User: The target is translation elongation factor EFTu-like domain-containing protein.

Target sequence: MEEVSPAEEGKLIGKVTHYFSNIGVAVIELSDTLKVGDTIRIVGGETDFNQVVESMEVEHQKVKEAKSGDSVGLKVSQKVRDGYKAYKL

Starting nanobody: EVQLVESGGGLVKPGGSLRLSCAASGFTIEDYAMAWFRQAPGKEREFVSAIHDDDYIEYARSVKGRFTISRDNAKNSLYLQMNSLRAEDTAVYYCAAKGGFLMSLRPEDIDYWGQGTLVTVSS

Co-folded model of the target and the binder:
């Protein structure tokens, strides 16, 4: 398998504040800029995965870019919980 | 037949307060994401606040800290307490409901809309 140690690469860009389990959508409160096309890493508990941001919404409108202070909704490939951290790679 | 009926709009001075109500019939609001939207003249309808069927509450950044959404499941009613009102809060306010497992509360995906109630904030 791939290297298992946490990469130190990536900048903290936010934290998970809610997860809609019925639709697999995480709400992430941003502390830095995020754009469609970026790769993010979500880490918390035993969860650690990467994914590309293919779409995201702020206040229920699709956006291509979101900034510090925005809460974004985006679909995630794994279950997440409040307090998990998001990094931009 | 599904209906959403808003009330409580009116004219208020800056800094004032209003409480909007939305009485729902034909469905159980507890099972839906319930939301408030508003539309100012010449602008697109915009999200204000929602309370989801899992009790998660969200606010637009422009109203957070001033507005409070709530619902009373026994009365099948949704409320919006609006405090510290500003001129830019002037708009028609709409009650909205979204059921099912769709991803967002975009206006084009809303299942039911109320008729709207006008809020005017003016000196």
């Amino acid at each position: 398998m791939e290297e298992v140690s946490p990469a130190e690469e990536g900048k903290l860009i936010g934290k998970v504040t809610h997860y809609f389990s019925n639709i697999g959508v995480a709400v992430i409160e941003l502390s830095d800029t995020l754009k469609v096309g970026d790769t993010i890493r979500i880490v918390g508990g035993e969860t650690d995965f990467n994914q590309v941001v293919e779409s995201m919404e702020v206040e229920h409108q699709k956006v291509k870019e979101a900034k510090s202070g925005d809460s974004v909704g985006l679909k995630v490939s794994q279950k997440v919980r409040d307090g998990y951290k998001a990094y931009k790679l | 037949e599904v209906q959403l009926v808003e009330s409580g709009g009116g004219l208020v001075k800056p800094g004032g307060s209003l409480r909007l109500s939305c009485a729902a019939s034909g469905f159980t609001i507890e099972d839906y994401a319930m939301a408030w939207f508003r539309q100012a003249p010449g602008k697109e309808r915009e999200f204000v606040s929602a309370i989801h069927d899992d009790d998660y509450i969200e606010y637009a950044r422009s109203v957070k800290g001033r507005f409070t959404i709530s619902r009373d499941n026994a009365k099948n009613s949704l409320y919006l307490q609006m405090n510290s009102l500003r001129a830019e809060d002037t708009a028609v306010y709409y009650c909205a409901a979204k059921g099912g497992f769709l991803m967002s509360l975009r206006p084009e995906d809303i299942d039911y809309w109320g008729q709207g109630t006008l809020v005017t904030v003016s000196s």

Model: Every complex here is modeled, and every binding outcome is predicted from those models rather than measured.

User: Numbering sequentially along each chain, the first round makes H52->Y, E58->L and F101->D in the binder. In CDR2, H52 rests against target F20 and E58 hydrogen-bonds to target H60; in CDR3, F101 meets target N22. What does this do to affinity?

Model: It lowers predicted affinity, so the starting design remains the reference, our best so far. No reliable pose emerges, though losing the bond to H60 may contribute.

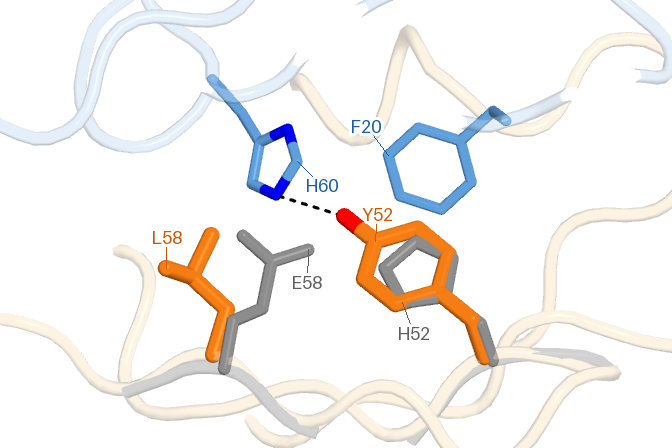
H52->Y and E58->L beside target F20 and H60, with old side chains gray, new ones orange and target residues blue. Throughout, dashed lines are the polar contacts of just the one model drawn; only those that persist from model to model count as bonds in the text.

User: Is binding lost with F101->W alone, at the contact with target N22?

Model: No, predicted binding is about the same, and the reference stays. The larger ring's placement is uncertain, and it brings no evident benefit.

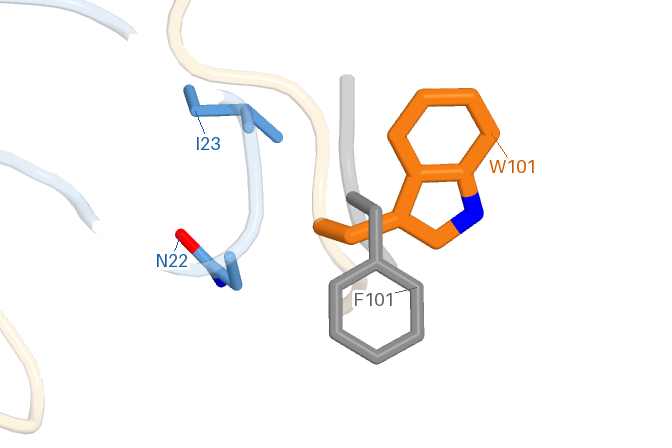
F101->W beside target N22 and I23.

User: Binder F101 meets target N22, L102 grazes target I23, and L105 holds target H60 through packing and a backbone hydrogen bond. Would ordering F101->M, L102->I and L105->Y give me a better binder?

Model: No, a worse one is predicted. The new contacts are unresolved, but tyrosine may be too bulky beside H60.

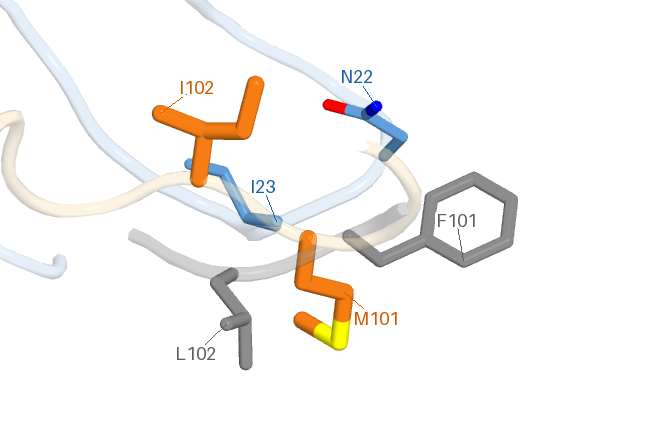
F101->M and L102->I near target N22 and I23.

User: What do H52->A, Y56->F and L105->V do to affinity? H52 touches target F20, Y56 lies against target H18, F20 and V27, and L105 meets target H60.

Model: They lower it in the prediction, with no dependable pose. Each substitution trims a contacting side chain, so the fit may loosen.

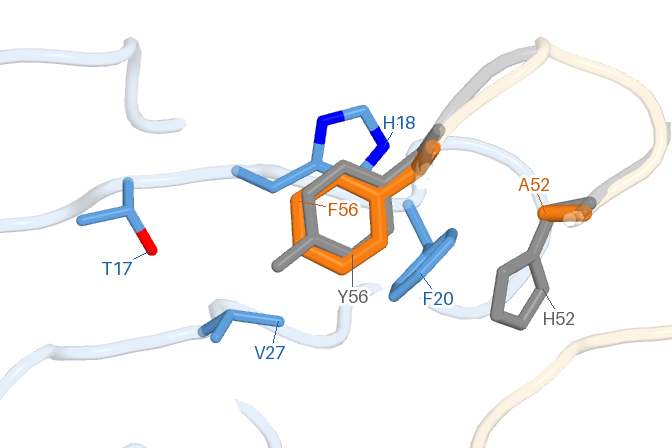
Y56->F and H52->A with target T17, H18, F20 and V27.

User: Is binding lost with F101->D, L102->S and M103->I? In this CDR3 stretch, F101 meets target N22, L102 brushes target I23, and M103 covers target I23 and V25.

Model: No, predicted binding improves, and this becomes the reference. D101 skims N22 and I23, S102 has no lasting contact, and I103 keeps I23. These sparser contacts don't explain the gain, though polar residues may suit the interface's edge.

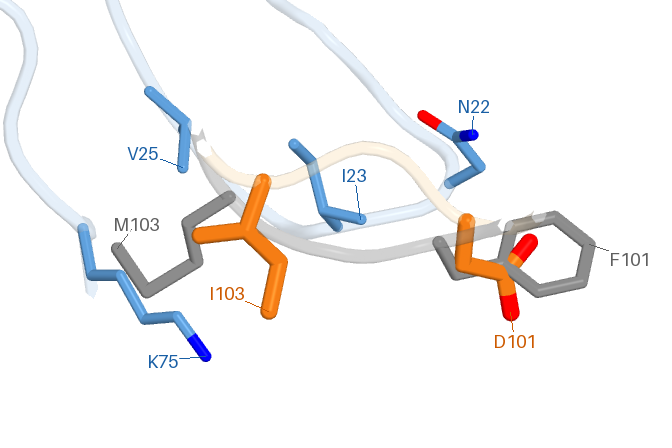
M103->I and F101->D with target N22, I23, V25 and K75.

User: Would Y56->N, E58->G and D101->N give me a better binder? Y56 covers target H18, F20 and V27, E58 bonds to target H60, and D101 skims target N22 and I23.

Model: No, the prediction is far worse. The pose is uncertain, but removing both an aromatic ring and a hydrogen-bond partner plausibly undermines CDR2's hold.

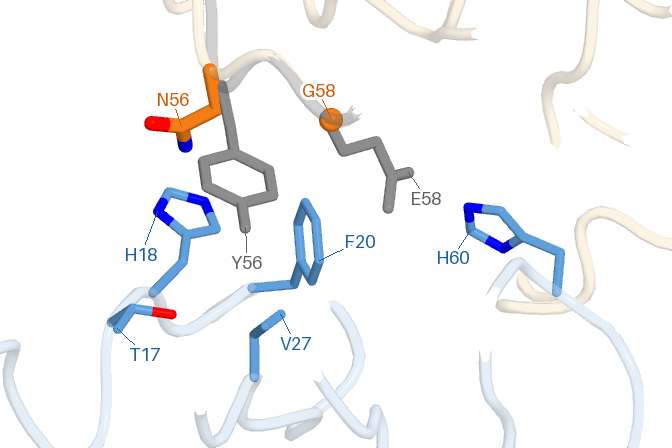
Y56->N and E58->G overlaid on the reference pose, with target T17, H18, F20, V27 and H60.

User: Binder D54 hydrogen-bonds to target H18, S104 grazes target E57 and H60, and L105 holds that same H60. What do D54->L, S104->K and L105->Q do to affinity?

Model: Predicted affinity falls sharply. With no trustworthy pose, a lost bond to H18 and crowding near H60 are only possible causes.

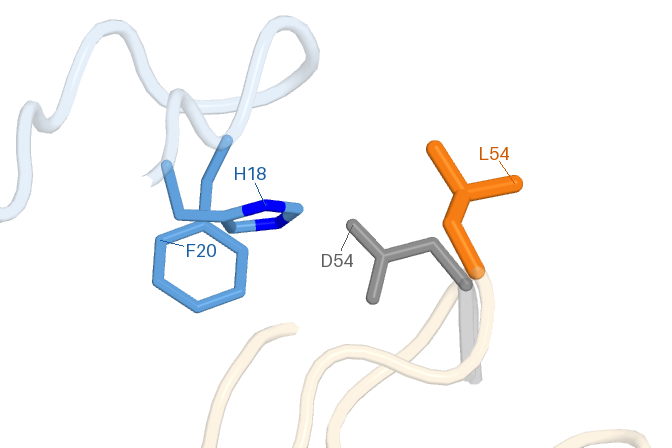
D54->L overlaid on the reference pose, with target H18 and F20.

User: Is binding lost with H52->W, D54->H and D55->G in CDR2? H52 touches target F20, D54 bonds to target H18, and D55 has no stable partner on the target.

Model: No, modeled binding is preserved, and the reference is unchanged. W52 spans target F20 and H60, H54 bonds to H18 and touches F20, and G55 stays uninvolved. The added contacts bring no clear net gain.

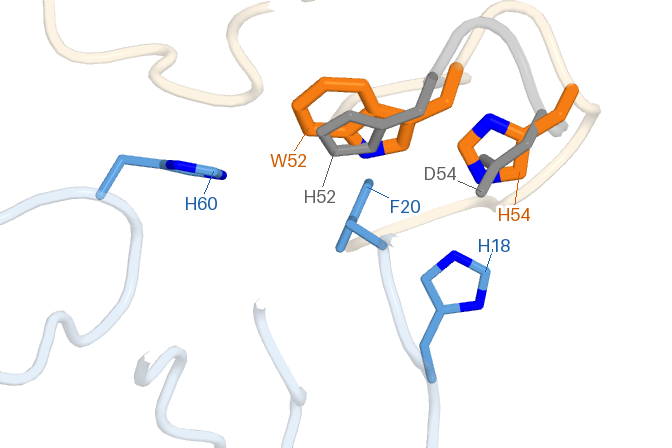
D54->H and H52->W with target H18, F20 and H60.

User: Would I get a better binder by combining D54->H and D55->G with I103->F? I103 currently leans on target I23.

Model: Yes, a better one is predicted, and all three enter the reference. F103 reaches target F20, V25, E57, H60 and G73, while H54 and G55 make no persistent contact. The broad ring probably fills space that isoleucine cannot, although this round doesn't isolate it.

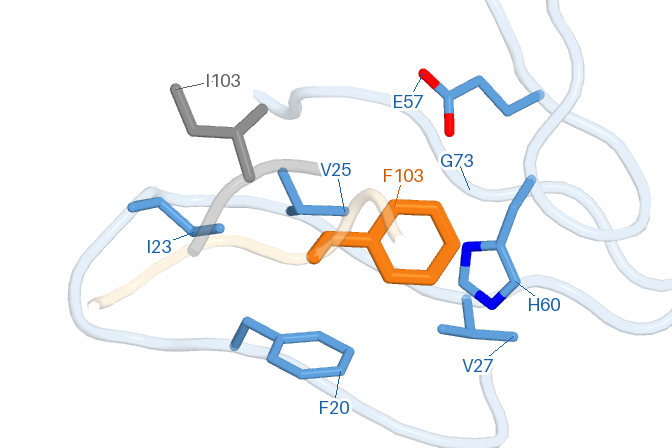
I103->F among target F20, I23, V25, V27, E57, H60 and G73.

User: What does Y56->S do to affinity? The tyrosine now lies against target H18 and F20.

Model: It greatly lowers computed affinity. The variant cannot be placed reliably, but serine is probably too small to replace tyrosine's packing against those rings.

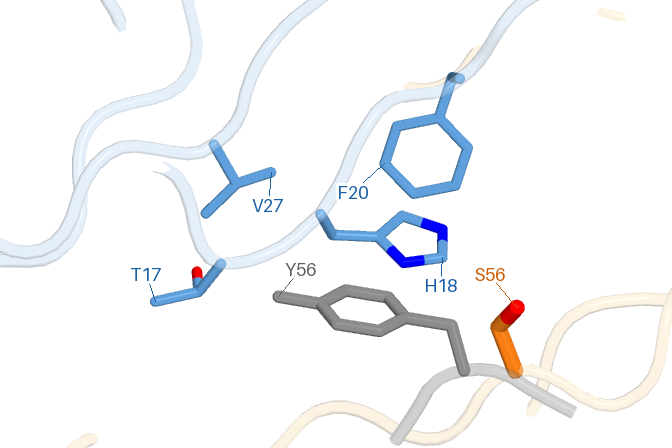
Y56->S with target T17, H18, F20 and V27.

User: Is binding lost with F103->L, S104->L and R106->Q? F103 fills the patch around target V25, and S104 hydrogen-bonds to target E57. R106 forms a salt bridge with E57 and touches target H60, near positively charged target K62.

Model: Yes, predicted binding declines steeply. The geometry is unresolved, but the substitutions remove the ring, hydroxyl and charge that meet E57, which likely matters.

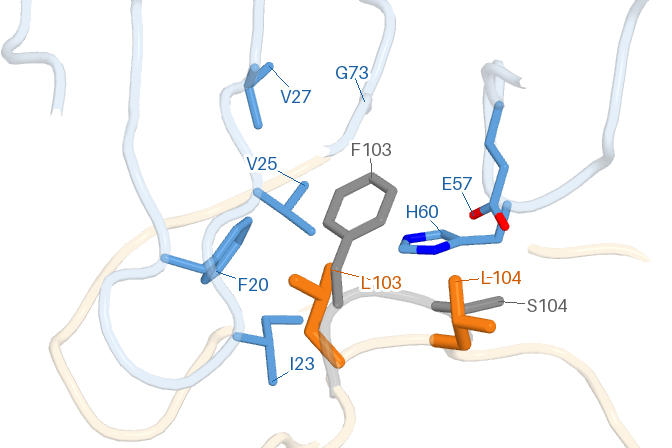
F103->L and S104->L at the target patch around F20, V25, E57 and H60.

User: Would ordering D101->F, F103->M and R106->D improve the binder? D101 now hydrogen-bonds to target N22, F103 covers the target's V25 patch, and R106 pairs with target E57.

Model: No, it is expected to be much worse. No pose is convincing, though aspartate at 106 could repel E57 and compound the ring's loss.

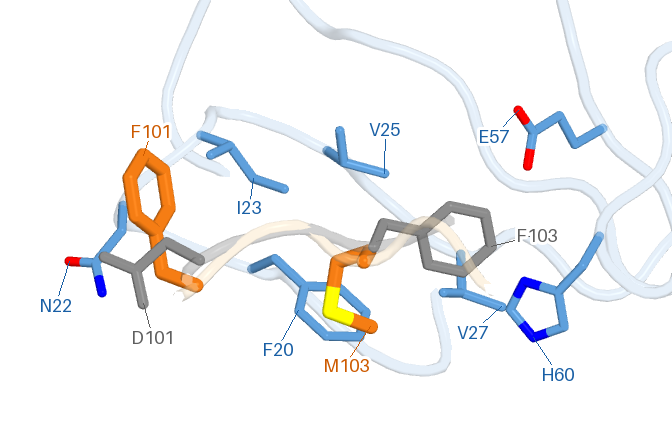
F103->M and D101->F overlaid on the reference pose, near target F20, N22, V25 and E57.

User: What do T28->D, H52->W and D109->L do to affinity? H52 touches target F20, while T28 in CDR1 and D109 in CDR3 lack regular target contacts.

Model: They raise predicted affinity substantially, giving a new reference. W52 spans target F20 and H60, and binder R106 gains packing against target E57 and K62. D28 and L109 remain off the interface. Tryptophan's larger surface may help, but it brought no gain in its earlier combination, so the credit is uncertain.

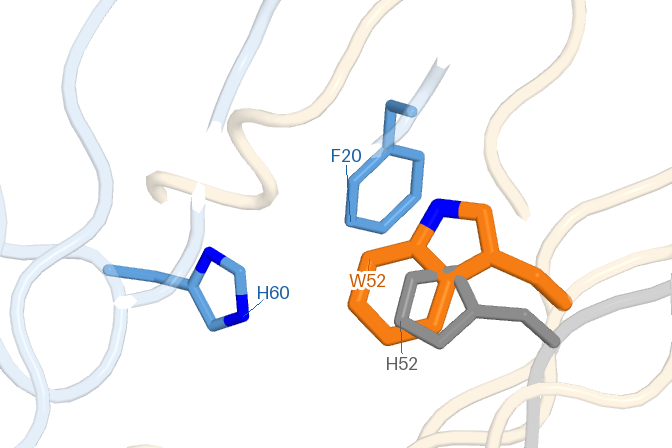
H52->W beside target F20 and H60.

User: Is binding lost with R106->S? The arginine pairs with target E57 but also lies against the like-charged target K62.

Model: Yes, modeled binding declines. S106 only brushes target H60, suggesting that arginine's salt bridge and packing outweigh any repulsion from K62.

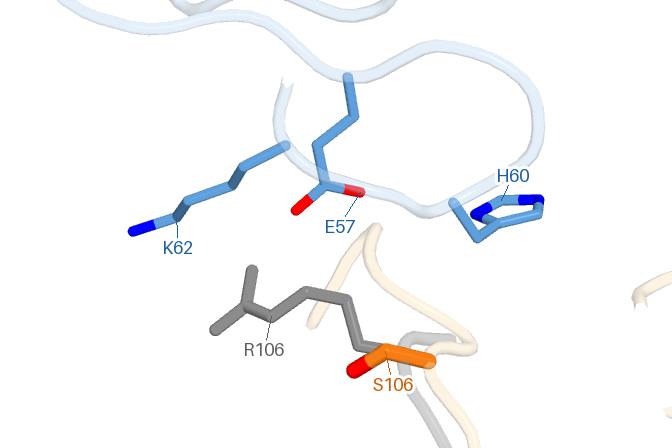
R106->S with target E57, H60 and K62.

User: Would K98->R give me a better binder? This CDR3 lysine has no consistent target contact.

Model: Yes, the prediction is better, and it becomes the reference. R98 also stays clear of the target, while binder Y56 regains target V27. An indirect effect on loop shape is possible, but the contacts don't establish it.

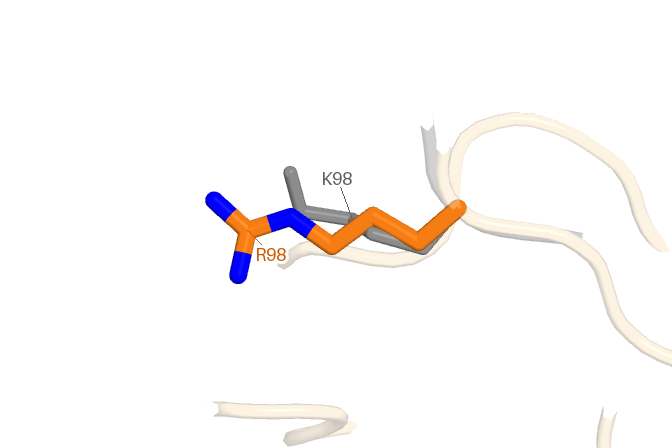
K98->R, with no target residue close enough to draw.

User: What does restoring the starting residues with H54->D, D101->F and F103->M do to affinity? H54 now bonds to target H18 and touches target F20, D101 bonds to target N22, and F103 covers the target's V25 patch.

Model: Predicted affinity drops a long way. D54 keeps the H18 bond but loses F20, and F101 touches N22 without bonding. M103 meets target F20, I23, V25 and G73 but misses E57 and H60. Any of these losses could contribute.

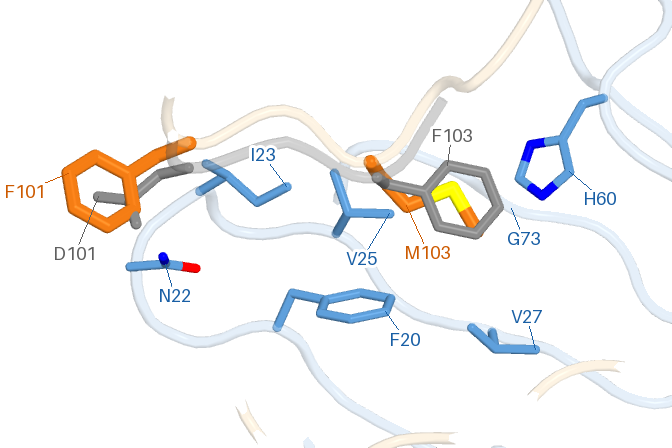
F103->M and D101->F near target F20, N22, I23, V25 and G73.

User: Is binding lost with F103->V alone? The ring contacts target F20, V25, E57, H60 and G73.

Model: Yes, computed binding declines severely. V103 reaches only target F20 and I23. Binder Y56 also loses target V27, and binder D101 loses its bond to target N22. Valine seems too short for this patch, and the ring may also steady neighboring contacts.

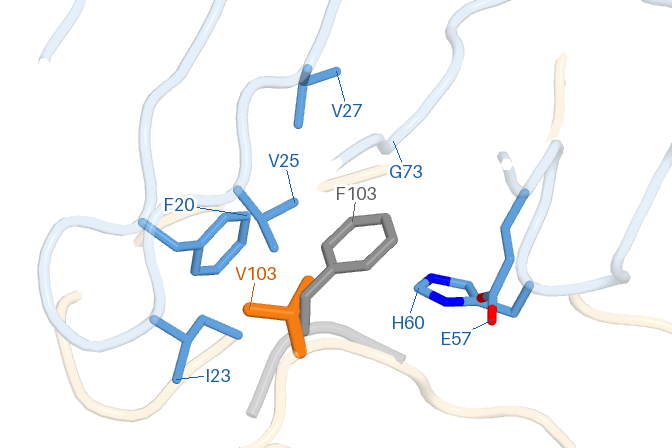
F103->V among target F20, I23, V25, V27, E57, H60 and G73.

User: Would ordering F103->S, S104->R and L105->F give me a better binder? F103 fills that same patch, S104 bonds to target E57, and L105 holds target H60.

Model: No, a far worse one is predicted, with no settled pose. Losing the ring at 103 is a likely cause, and bulkier neighbors may add crowding.

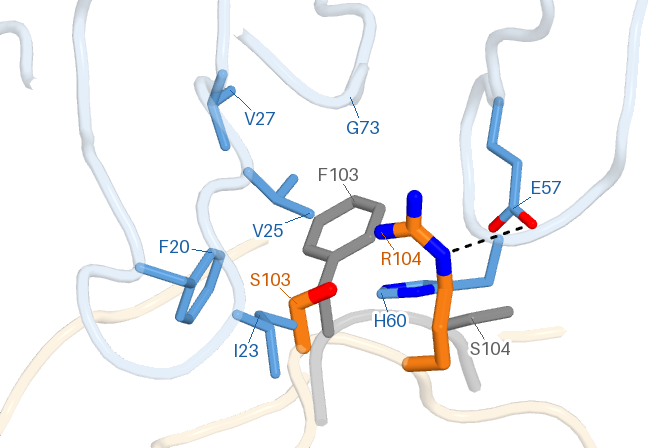
F103->S and S104->R at the target patch around F20, V25, E57 and H60.

User: Which design is best overall, and what does this target want?

Model: The best carries T28->D, H52->W, D54->H, D55->G, K98->R, F101->D, L102->S, M103->F and D109->L. It is predicted to bind far better than the start, with a confidently modeled interface.

Final sequence: EVQLVESGGGLVKPGGSLRLSCAASGFDIEDYAMAWFRQAPGKEREFVSAIWDHGYIEYARSVKGRFTISRDNAKNSLYLQMNSLRAEDTAVYYCAARGGDSFSLRPELIDYWGQGTLVTVSS

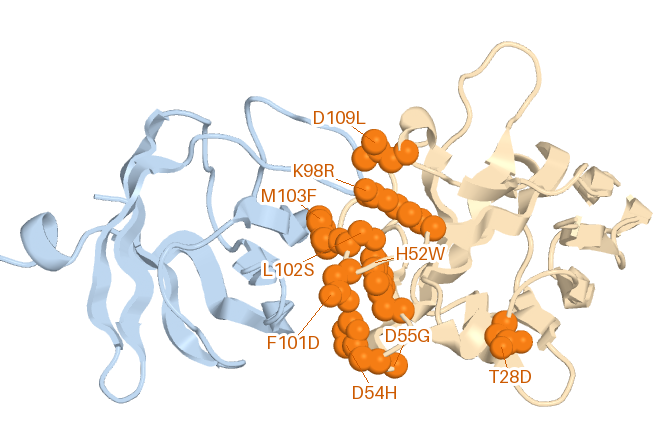
The final complex, with the target pale blue, the binder pale orange and changed side chains as orange spheres.

The predictions favor aromatic side chains around target F20. Single substitutions support binder F103 and Y56 most clearly, while W52 and H54 are supported only in combinations. They also favor a long, positive R106 beside target E57, and arginine over lysine at 98, outside the interface.

Less directly, they favor keeping the binder's hydrogen-bond partners: D101 for target N22, small S104 for target E57, and E58 and the L105 backbone for target H60. In the framework, F47 lies against target E59 and H60, and R61 forms a salt bridge with target D70, but neither is tested.

Avoid shrinking binder positions 56 or 103 or removing the positive charge at 106. Treat 104 and 105 cautiously too, since every combination that alters them is predicted to bind worse.